User: I have a nanobody designed against a bacterial GNAT family acetyltransferase. How does it sit on its target?

Target: MYIVDHETANKRFLIRDNGAIAAEMTYVPSSPELYIVDHTLVDNAYRGQGLGDKLFKAMVEYARENGIKIIPLCPFAKGRFEHYSEDADVLNK

Starting nanobody: QLQLVESGGGLVQAGGSMRLSCAASRNINNHVVGWHRQAPGKQRELVAKIVFEATYEADSVKGRFTISRDNTKNTVYLQMNSLKVEDTAVYYCAARNVDTGDLYWGQGTQVTVSS

Folding the sequences together gives this model.
């Protein structure tokens, strides 16, 4: 079972498997209430298992809980906001 | 291919200041540019990054280090103040193209802080 860890100091949401990084989503805080999501990577060995979506949903939930809006600069995050219209409440338009 | 060249490293006394420069071979406006460091025996860690006008400095260096950029020179800077012995490391510039995800690294510059 894959667990998403939010490494606040490294400004990333992360999934590890036996110490190796399986997937990550990184951001730049433009302000305390506005995050730019700048990169998402899912290791090729882990593709097809929904890890990118797990990272995205963890980020959205964190943003929702903390009053943060997201600028989805990276293509993956942009596509996820287009797909998950219910998460538009944290999308910075 | 994008080339990154770090400069400005060297020896400095604790409490001192130093500015690192990362000169890019071409326009990097659509890149996330970051400074990372690696002390002997430790993992490489993010120190600061900048995308457009948004900046981030790691908690361990917040208030002491400032990342900035000069788009006319395709250069990103790391101003380091109030340096501590634990800041001793090789500092690397990295740039990631936002659209392609391609990641480029410089060769690094040594910063040594003596007590």
């Amino acid at each position: 079972m894959y667990i998403v860890d939010h490494e606040t100091a490294n400004k990333r949401f992360l999934i590890r498997d036996n110490g190796a990084i399986a997937a990550e989503m990184t951001y730049v805080p433009s302000s305390p209430e506005l995050y730019i999501v700048d990169h998402t990577l899912v290791d090729n060995a882990y593709r097809g298992q929904g890890l990118g979506d797990k990272l995205f949903k963890a980020m959205v939930e964190y943003a929702r809980e903390n009053g943060i809006k997201i600028i989805p600069l990276c293509p993956f995050a942009k596509g996820r906001f287009e797909h998950y219209s219910e998460d538009a409440d944290v999308l910075n338009k | 291919q994008l080339q990154l060249v770090e400069s400005g490293g060297g020896l400095v006394q604790a409490g001192g200041s130093m500015r690192l420069s990362c000169a890019a071979s071409r326009n990097i406006n659509n890149h996330v540019v970051g400074w990372h460091r690696q002390a002997p025996g430790k993992q490489r860690e993010l120190v600061a990054k900048i995308v457009f006008e948004a900046t981030y400095e790691a908690d361990s260096v917040k208030g002491r280090f400032t990342i900035s950029r000069d788009n006319t020179k395709n250069t990103v800077y790391l101003q380091m103040n109030s340096l501590k012995v634990e800041d001793t490391a090789v500092y690397y510039c990295a740039a990631r193209n936002v659209d392609t995800g391609d990641l480029y690294w410089g060769q690094g510059t040594q910063v040594t802080v003596s007590s």

Reply: It lies across the target's strands and reaches a neighboring loop. In CDR2, K49 forms a salt bridge with target D38 and rests on V28, V51 covers target V28 and I36, and A54 meets target V28 and S30. Binder Y56 leans on target K11 and hydrogen bonds to the backbone of A9. V32 in CDR1 touches target D38, R96 in CDR3 lies against target H39, and binder F52 and V98 share L73 in the target's loop.

Residues are numbered sequentially along each chain, without an antibody scheme. All structures and binding effects here are computed, not measured. Each mutant is compared with the reference, meaning the best design so far.

User: What happens with K49V and V98Y in the nanobody?

Reply: The pair is predicted to weaken binding. No reliable pose emerges, so explanations are inferences from the old contacts. Valine cannot keep the salt bridge to target D38, and tyrosine may be too large beside target L73. The starting design remains the reference.

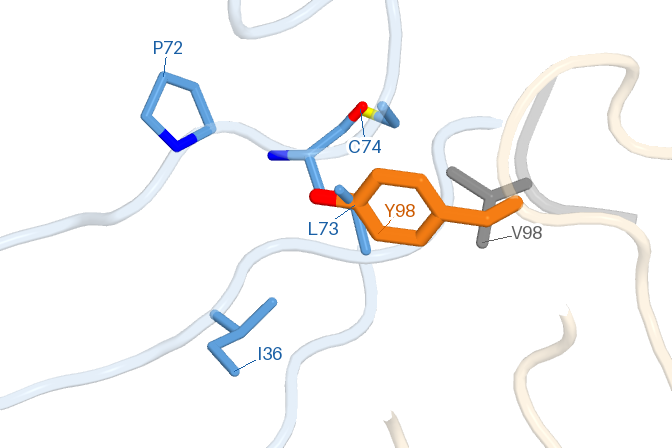
V98Y is laid onto the earlier pose, with the old side chain gray, the new one orange, and target I36, P72, L73 and C74 blue. These views use one predicted model apiece and draw its polar contacts as dashes; only those that persist from model to model count as bonds in the text.

User: What about Y56A?

Reply: Y56A is favored by the calculation and becomes the reference. Alanine gives up the hydrogen bond to target A9 but still touches K11. That bond appears dispensable, although the contacts do not explain why the substitution helps.

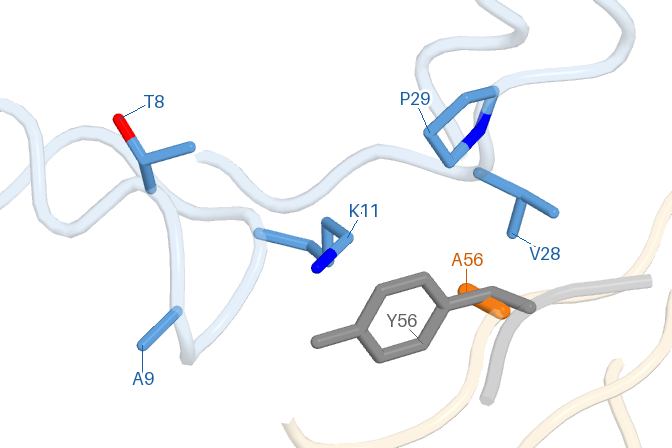
Y56A is shown with target A9, K11, V28 and P29.

User: With A56 in place, how do V32Y and R96Q fare?

Reply: This mutant is predicted to bind far worse and cannot be placed with confidence. In the reference, V32 sits against target D38, while R96 both touches and hydrogen bonds to target H39. Tyrosine may crowd the first site, and the shorter, neutral glutamine may miss the second.

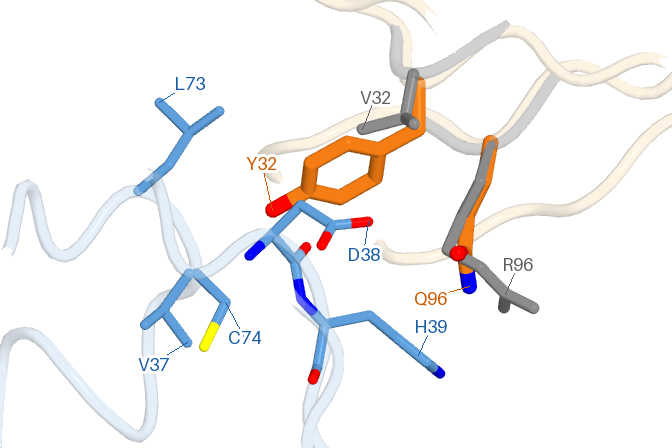
V32Y and R96Q are overlaid on the earlier pose near target D38, H39 and L73.

User: And V32Y with E57S?

Reply: The calculation strongly disfavors them, again leaving the pose uncertain. E57 in CDR2 only grazes target K11, so it has little direct contact to lose. The tyrosine facing target D38, shared with the previous mutant, is the likelier cause.

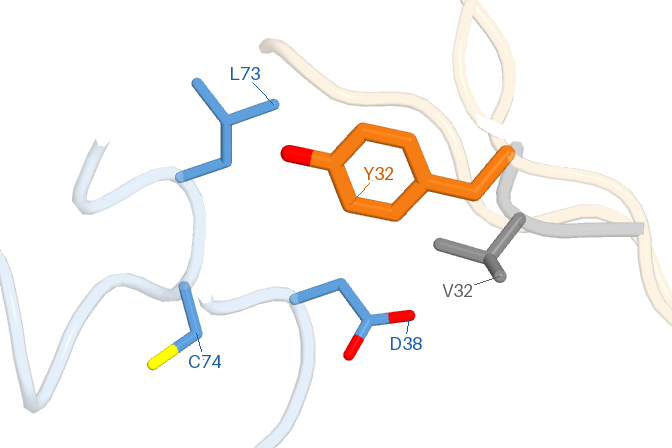
V32Y appears beside target D38, L73 and C74.

User: What does A54I do?

Reply: A54I is predicted to diminish binding sharply, with no dependable pose. The alanine's methyl group fits against target V28 and S30. Isoleucine offers more hydrophobic surface, but it branches close to the backbone and probably needs more room than this strand leaves.

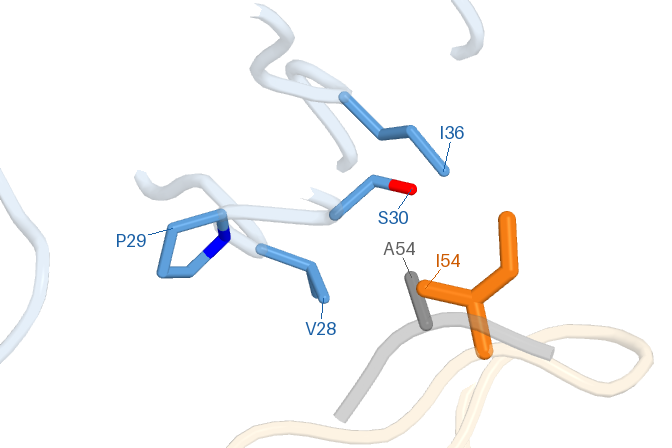
A54I is shown among target V28, P29, S30 and I36.

User: How about V51W?

Reply: Much weaker binding is predicted for V51W, and no convincing complex emerges. Valine nestles against target V28 and I36, matching a compact aliphatic side chain to an aliphatic patch. Tryptophan's broad ring plausibly holds the surfaces apart.

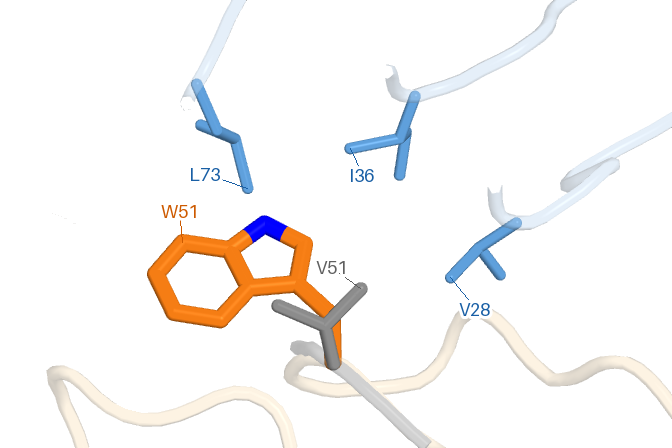
V51W is drawn with target V28, I36 and L73.

User: What comes of A56V plus R96K?

Reply: Together they are predicted to bind worse. V56 keeps target K11 and adds V28. K96 hydrogen bonds to target H39 and the backbone of D38, but loses arginine's packing against H39. Binder K49 also trades its hydrogen bond with the target's Y27 backbone for one with T26. Arginine's flat end may suit the histidine better, though neither substitution is isolated. New contacts evidently do not guarantee improvement.

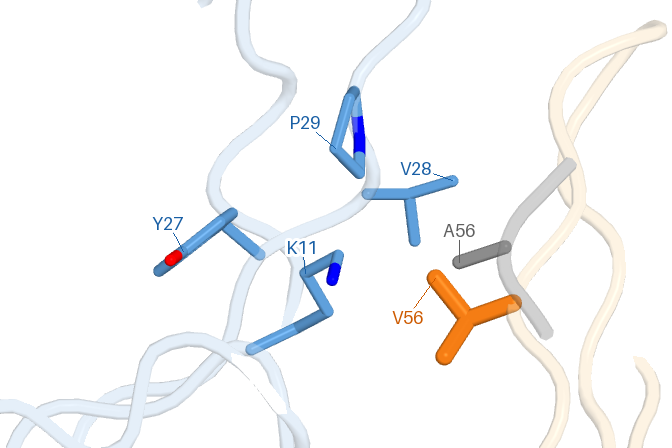
A56V appears with target K11, Y27, V28 and P29.

User: And V51Y with T55Y?

Reply: That combination is heavily disfavored by the calculation and has no trustworthy pose. T55 in CDR2 only brushes target V28 and P29, whereas V51 sits directly on V28 and I36. A ring at 51 may crowd that patch, consistent with V51W, but the other tyrosine could contribute.

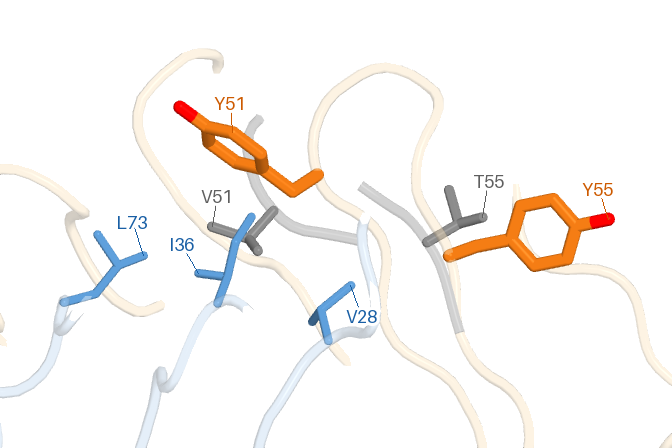
V51Y and T55Y are shown with target V28, I36 and L73.

User: What is the prediction for K49F and F52V?

Reply: They are predicted to weaken binding greatly, and the pose is unresolved. In the reference, K49 pairs with target D38 and hydrogen bonds to the backbone of Y27, and a phenylalanine side chain can do neither. Valine at 52 may also fall short of target L73.

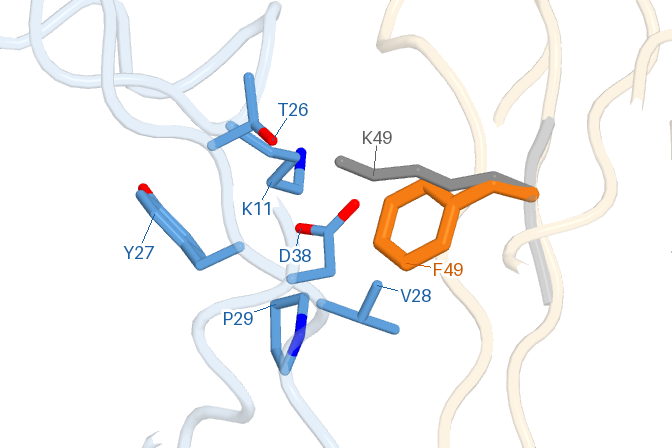
K49F is placed on the earlier pose near target Y27, V28 and D38.

User: How do A54D and V98T compare?

Reply: This mutant is predicted to bind much worse, without a reliable placement. Both substitutions bring polar groups to largely nonpolar contacts, aspartate by target V28 and threonine by target L73. Removing water from those groups may cost more than the surface repays.

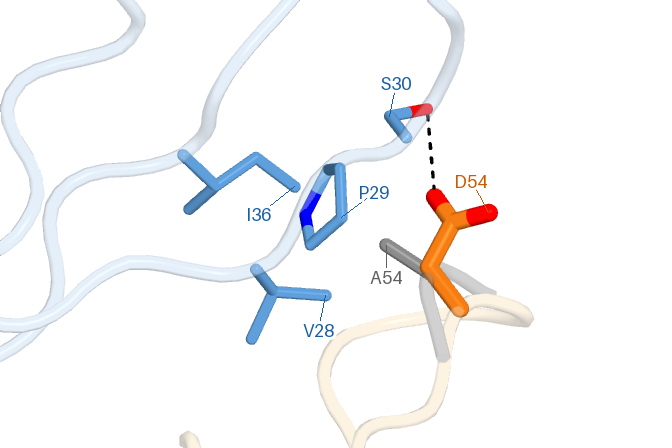
A54D is drawn beside target V28, P29, S30 and I36.

User: What about V32Y alone?

Reply: By itself, V32Y is strongly disfavored by the calculation, and again no pose is dependable. It is therefore enough to account for the earlier pairs containing it, though their other substitutions are not necessarily harmless. The space beside target D38 probably fits only a small side chain.

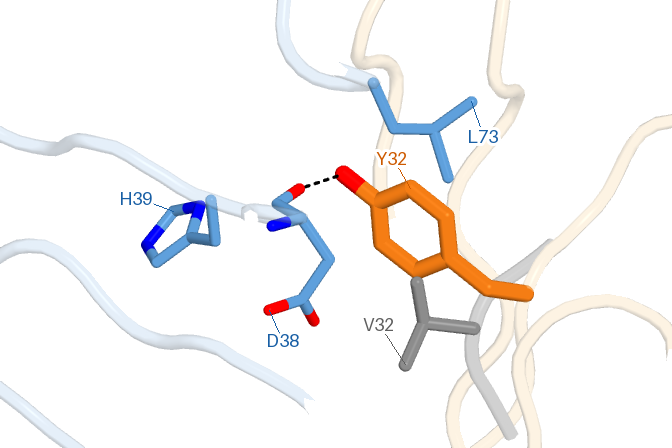
V32Y is shown with target D38, H39 and L73.

User: And V32T with T55G?

Reply: These are predicted to strengthen binding greatly, and both join A56 in the new reference. Threonine is about valine's size, so it still fits against target D38, and its hydroxyl adds a hydrogen bond to that residue. G55 just skims target P29.

Elsewhere, binder L46 now meets target N10, binder K49 meets target K11, and binder A56 meets target P29, while K49 loses its salt bridge to target D38. Glycine's flexibility may let CDR2 settle closer, but the credit belongs to the pair.

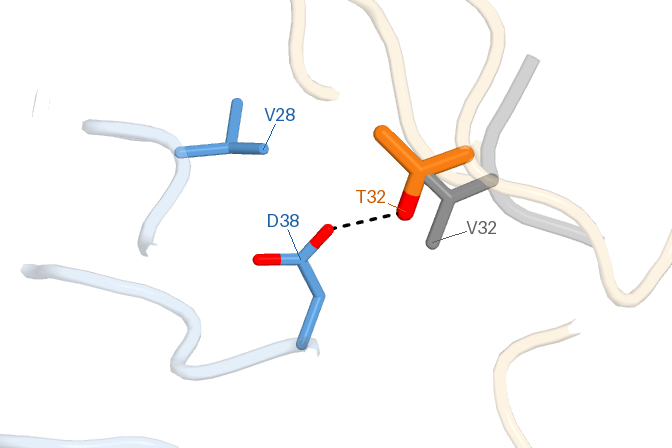
V32T appears next to target V28 and D38.

User: From there, what do R96Q and V98K do?

Reply: A large loss of binding is predicted, with no credible pose. Glutamine may not reproduce arginine's packing and hydrogen bond with target H39, and lysine brings a charge to hydrophobic target L73. Either could unseat CDR3.

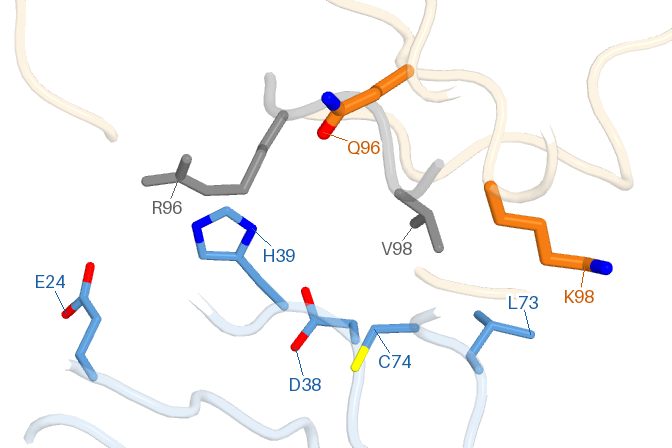
V98K and R96Q are shown with target D38, H39, L73 and C74.

User: How about T32Y with A56W?

Reply: The pair is predicted to diminish binding severely, and its placement is uncertain. Tyrosine replaces the small hydrogen bond partner of target D38, and it is already disfavored there alone. That leaves little to conclude about tryptophan beside target K11 and P29.

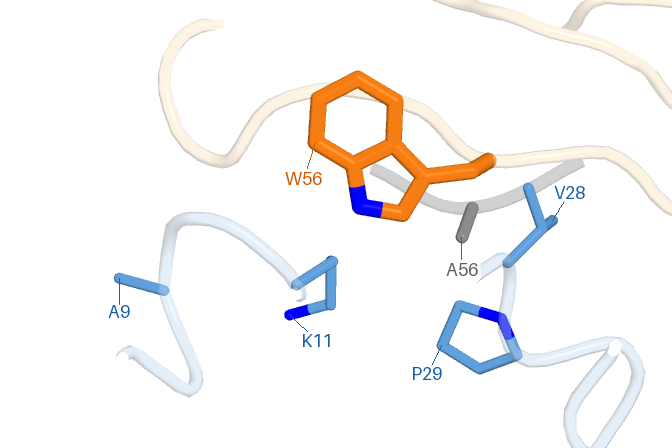
A56W is drawn with target A9, K11, V28 and P29.

User: What happens with G55P and V98A?

Reply: They are predicted to bind far worse. P55 lightly touches target V28 and P29, A98 still reaches target L73, and binder L46 loses target N10. Such modest changes do not fully explain so large an effect. Proline may restrict the CDR2 backbone, and alanine may cover less of the leucine.

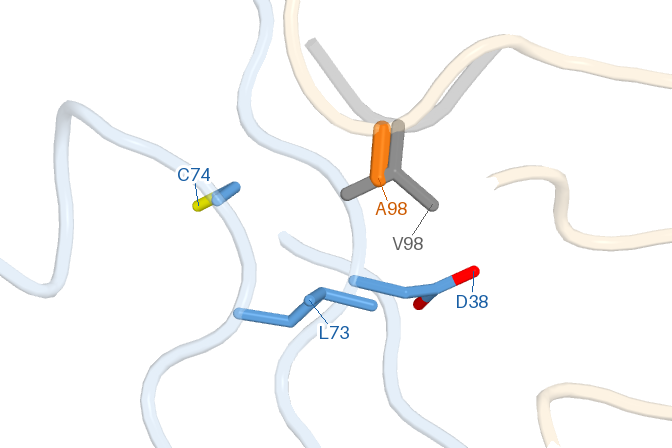
V98A appears near target D38, L73 and C74.

User: And K49G?

Reply: K49G is predicted to weaken binding drastically, leaving no reliable pose. Glycine removes the side chain that lies along target K11 and V28 and hydrogen bonds to the backbone of Y27. Since this reference already lacks the salt bridge, lysine's value seems to extend beyond pairing with target D38.

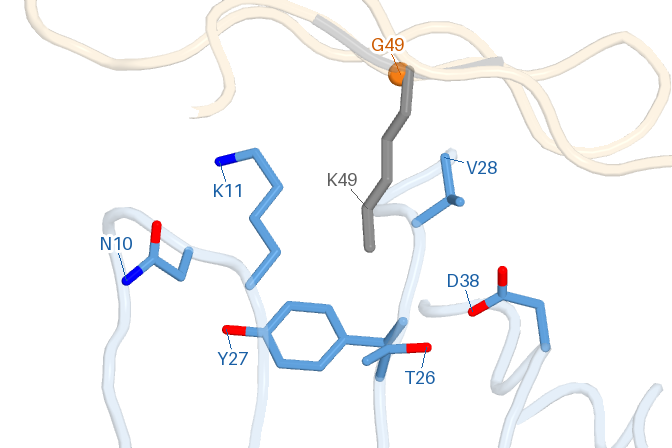
K49G is laid onto the earlier pose among target K11, Y27, V28 and D38.

User: What about N30D with T32V?

Reply: The calculation disfavors this mutant. Binder position 30 in CDR1 has no consistent target contact with either side chain. Valine at 32 still touches target D38 but loses the hydrogen bond. Salt bridges appear from binder K49 to target D38 and from binder D59 to target K11, yet do not compensate. This supports a role for threonine's hydroxyl, although N30D could act indirectly.

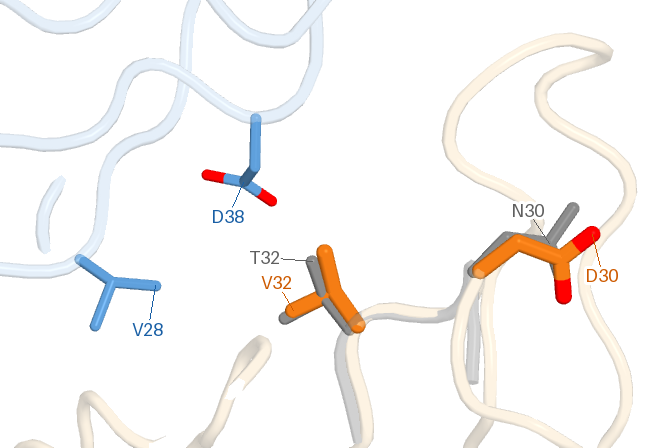
T32V and N30D are shown with target V28 and D38.

User: How do F52L and A56W fare?

Reply: They are predicted to boost binding, and this mutant becomes the reference. Leucine keeps the hydrophobic contact with target L73, and tryptophan lies against target K11 and P29. Binder V98 gains target C74. Meanwhile, binder L46 leaves target N10, binder K49 leaves target K11, and binder R96 loses its hydrogen bond to target H39.

A broad ring may cover the lysine's carbon chain and the proline better than alanine does, but F52L could equally supply the gain. Tryptophan can evidently be accommodated at 56, which points to T32Y as the problem in their earlier pairing.

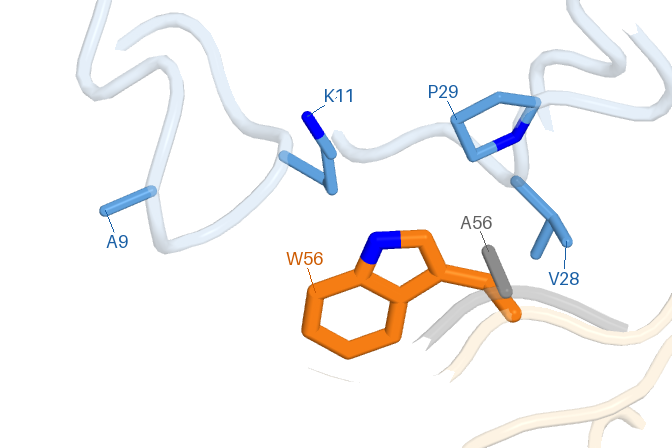
A56W appears alongside target A9, K11, V28 and P29.

User: And V51W with R96K?

Reply: Far worse binding is predicted, with no convincing pose, so the reference stands. Tryptophan probably crowds target V28 and I36, in keeping with its result alone. Any effect of lysine at target H39 cannot be separated from that.

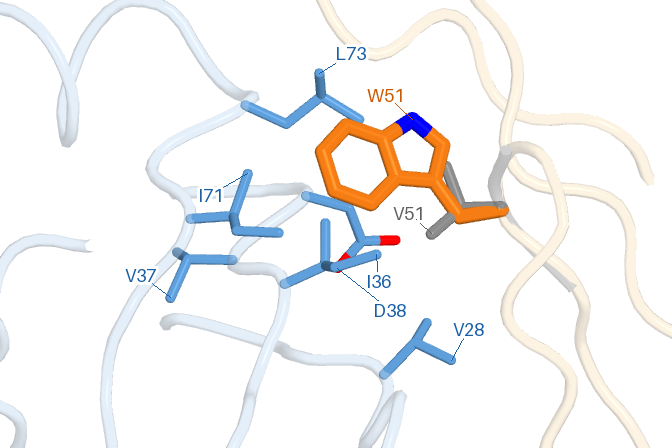
V51W is overlaid on the earlier pose near target V28, I36, D38 and L73.

User: Which design is best overall?

Reply: It carries V32T, F52L, T55G and Y56W relative to the start. It is predicted to bind far better than the starting design, and its interface is modelled with confidence.

Final nanobody: QLQLVESGGGLVQAGGSMRLSCAASRNINNHTVGWHRQAPGKQRELVAKIVLEAGWEADSVKGRFTISRDNTKNTVYLQMNSLKVEDTAVYYCAARNVDTGDLYWGQGTQVTVSS

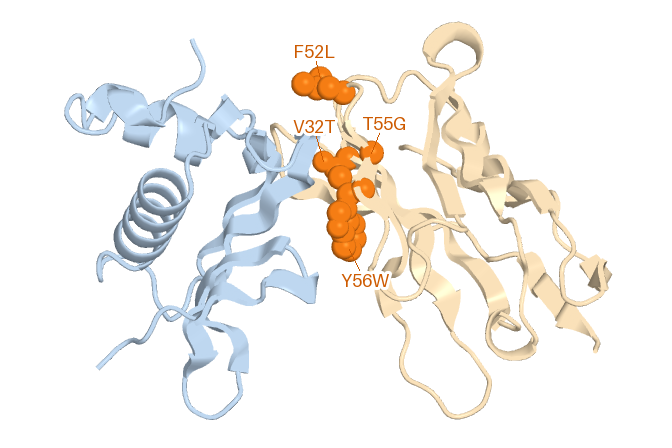
The whole final complex shows the target in pale blue and the binder in pale orange, with side chains that differ from the start as orange spheres.

User: What does this target want from a binder?

Reply: The predictions favor compact side chains against the strands: valine at binder 51 over target V28 and I36, alanine at 54 beside target S30, and threonine at 32 to hydrogen bond with target D38. They also favor lysine at 49, which crosses target V28 to reach the backbone of Y27.

Around that core, the favored design puts aliphatic L52 and V98 on target L73, R96 against target H39, and flexible G55 next to W56, which covers target K11 and P29. These preferences, like that for threonine, come from paired substitutions and are individually less certain. Position 56 follows no simple size rule, since both alanine and tryptophan appear in favored mutants.

The calculations argue most clearly against large rings at 32 or 51, extra bulk at 54, and removing the side chain at 49. More tentatively, they discourage proline at 55, replacing arginine at 96, and polar or charged groups at 98.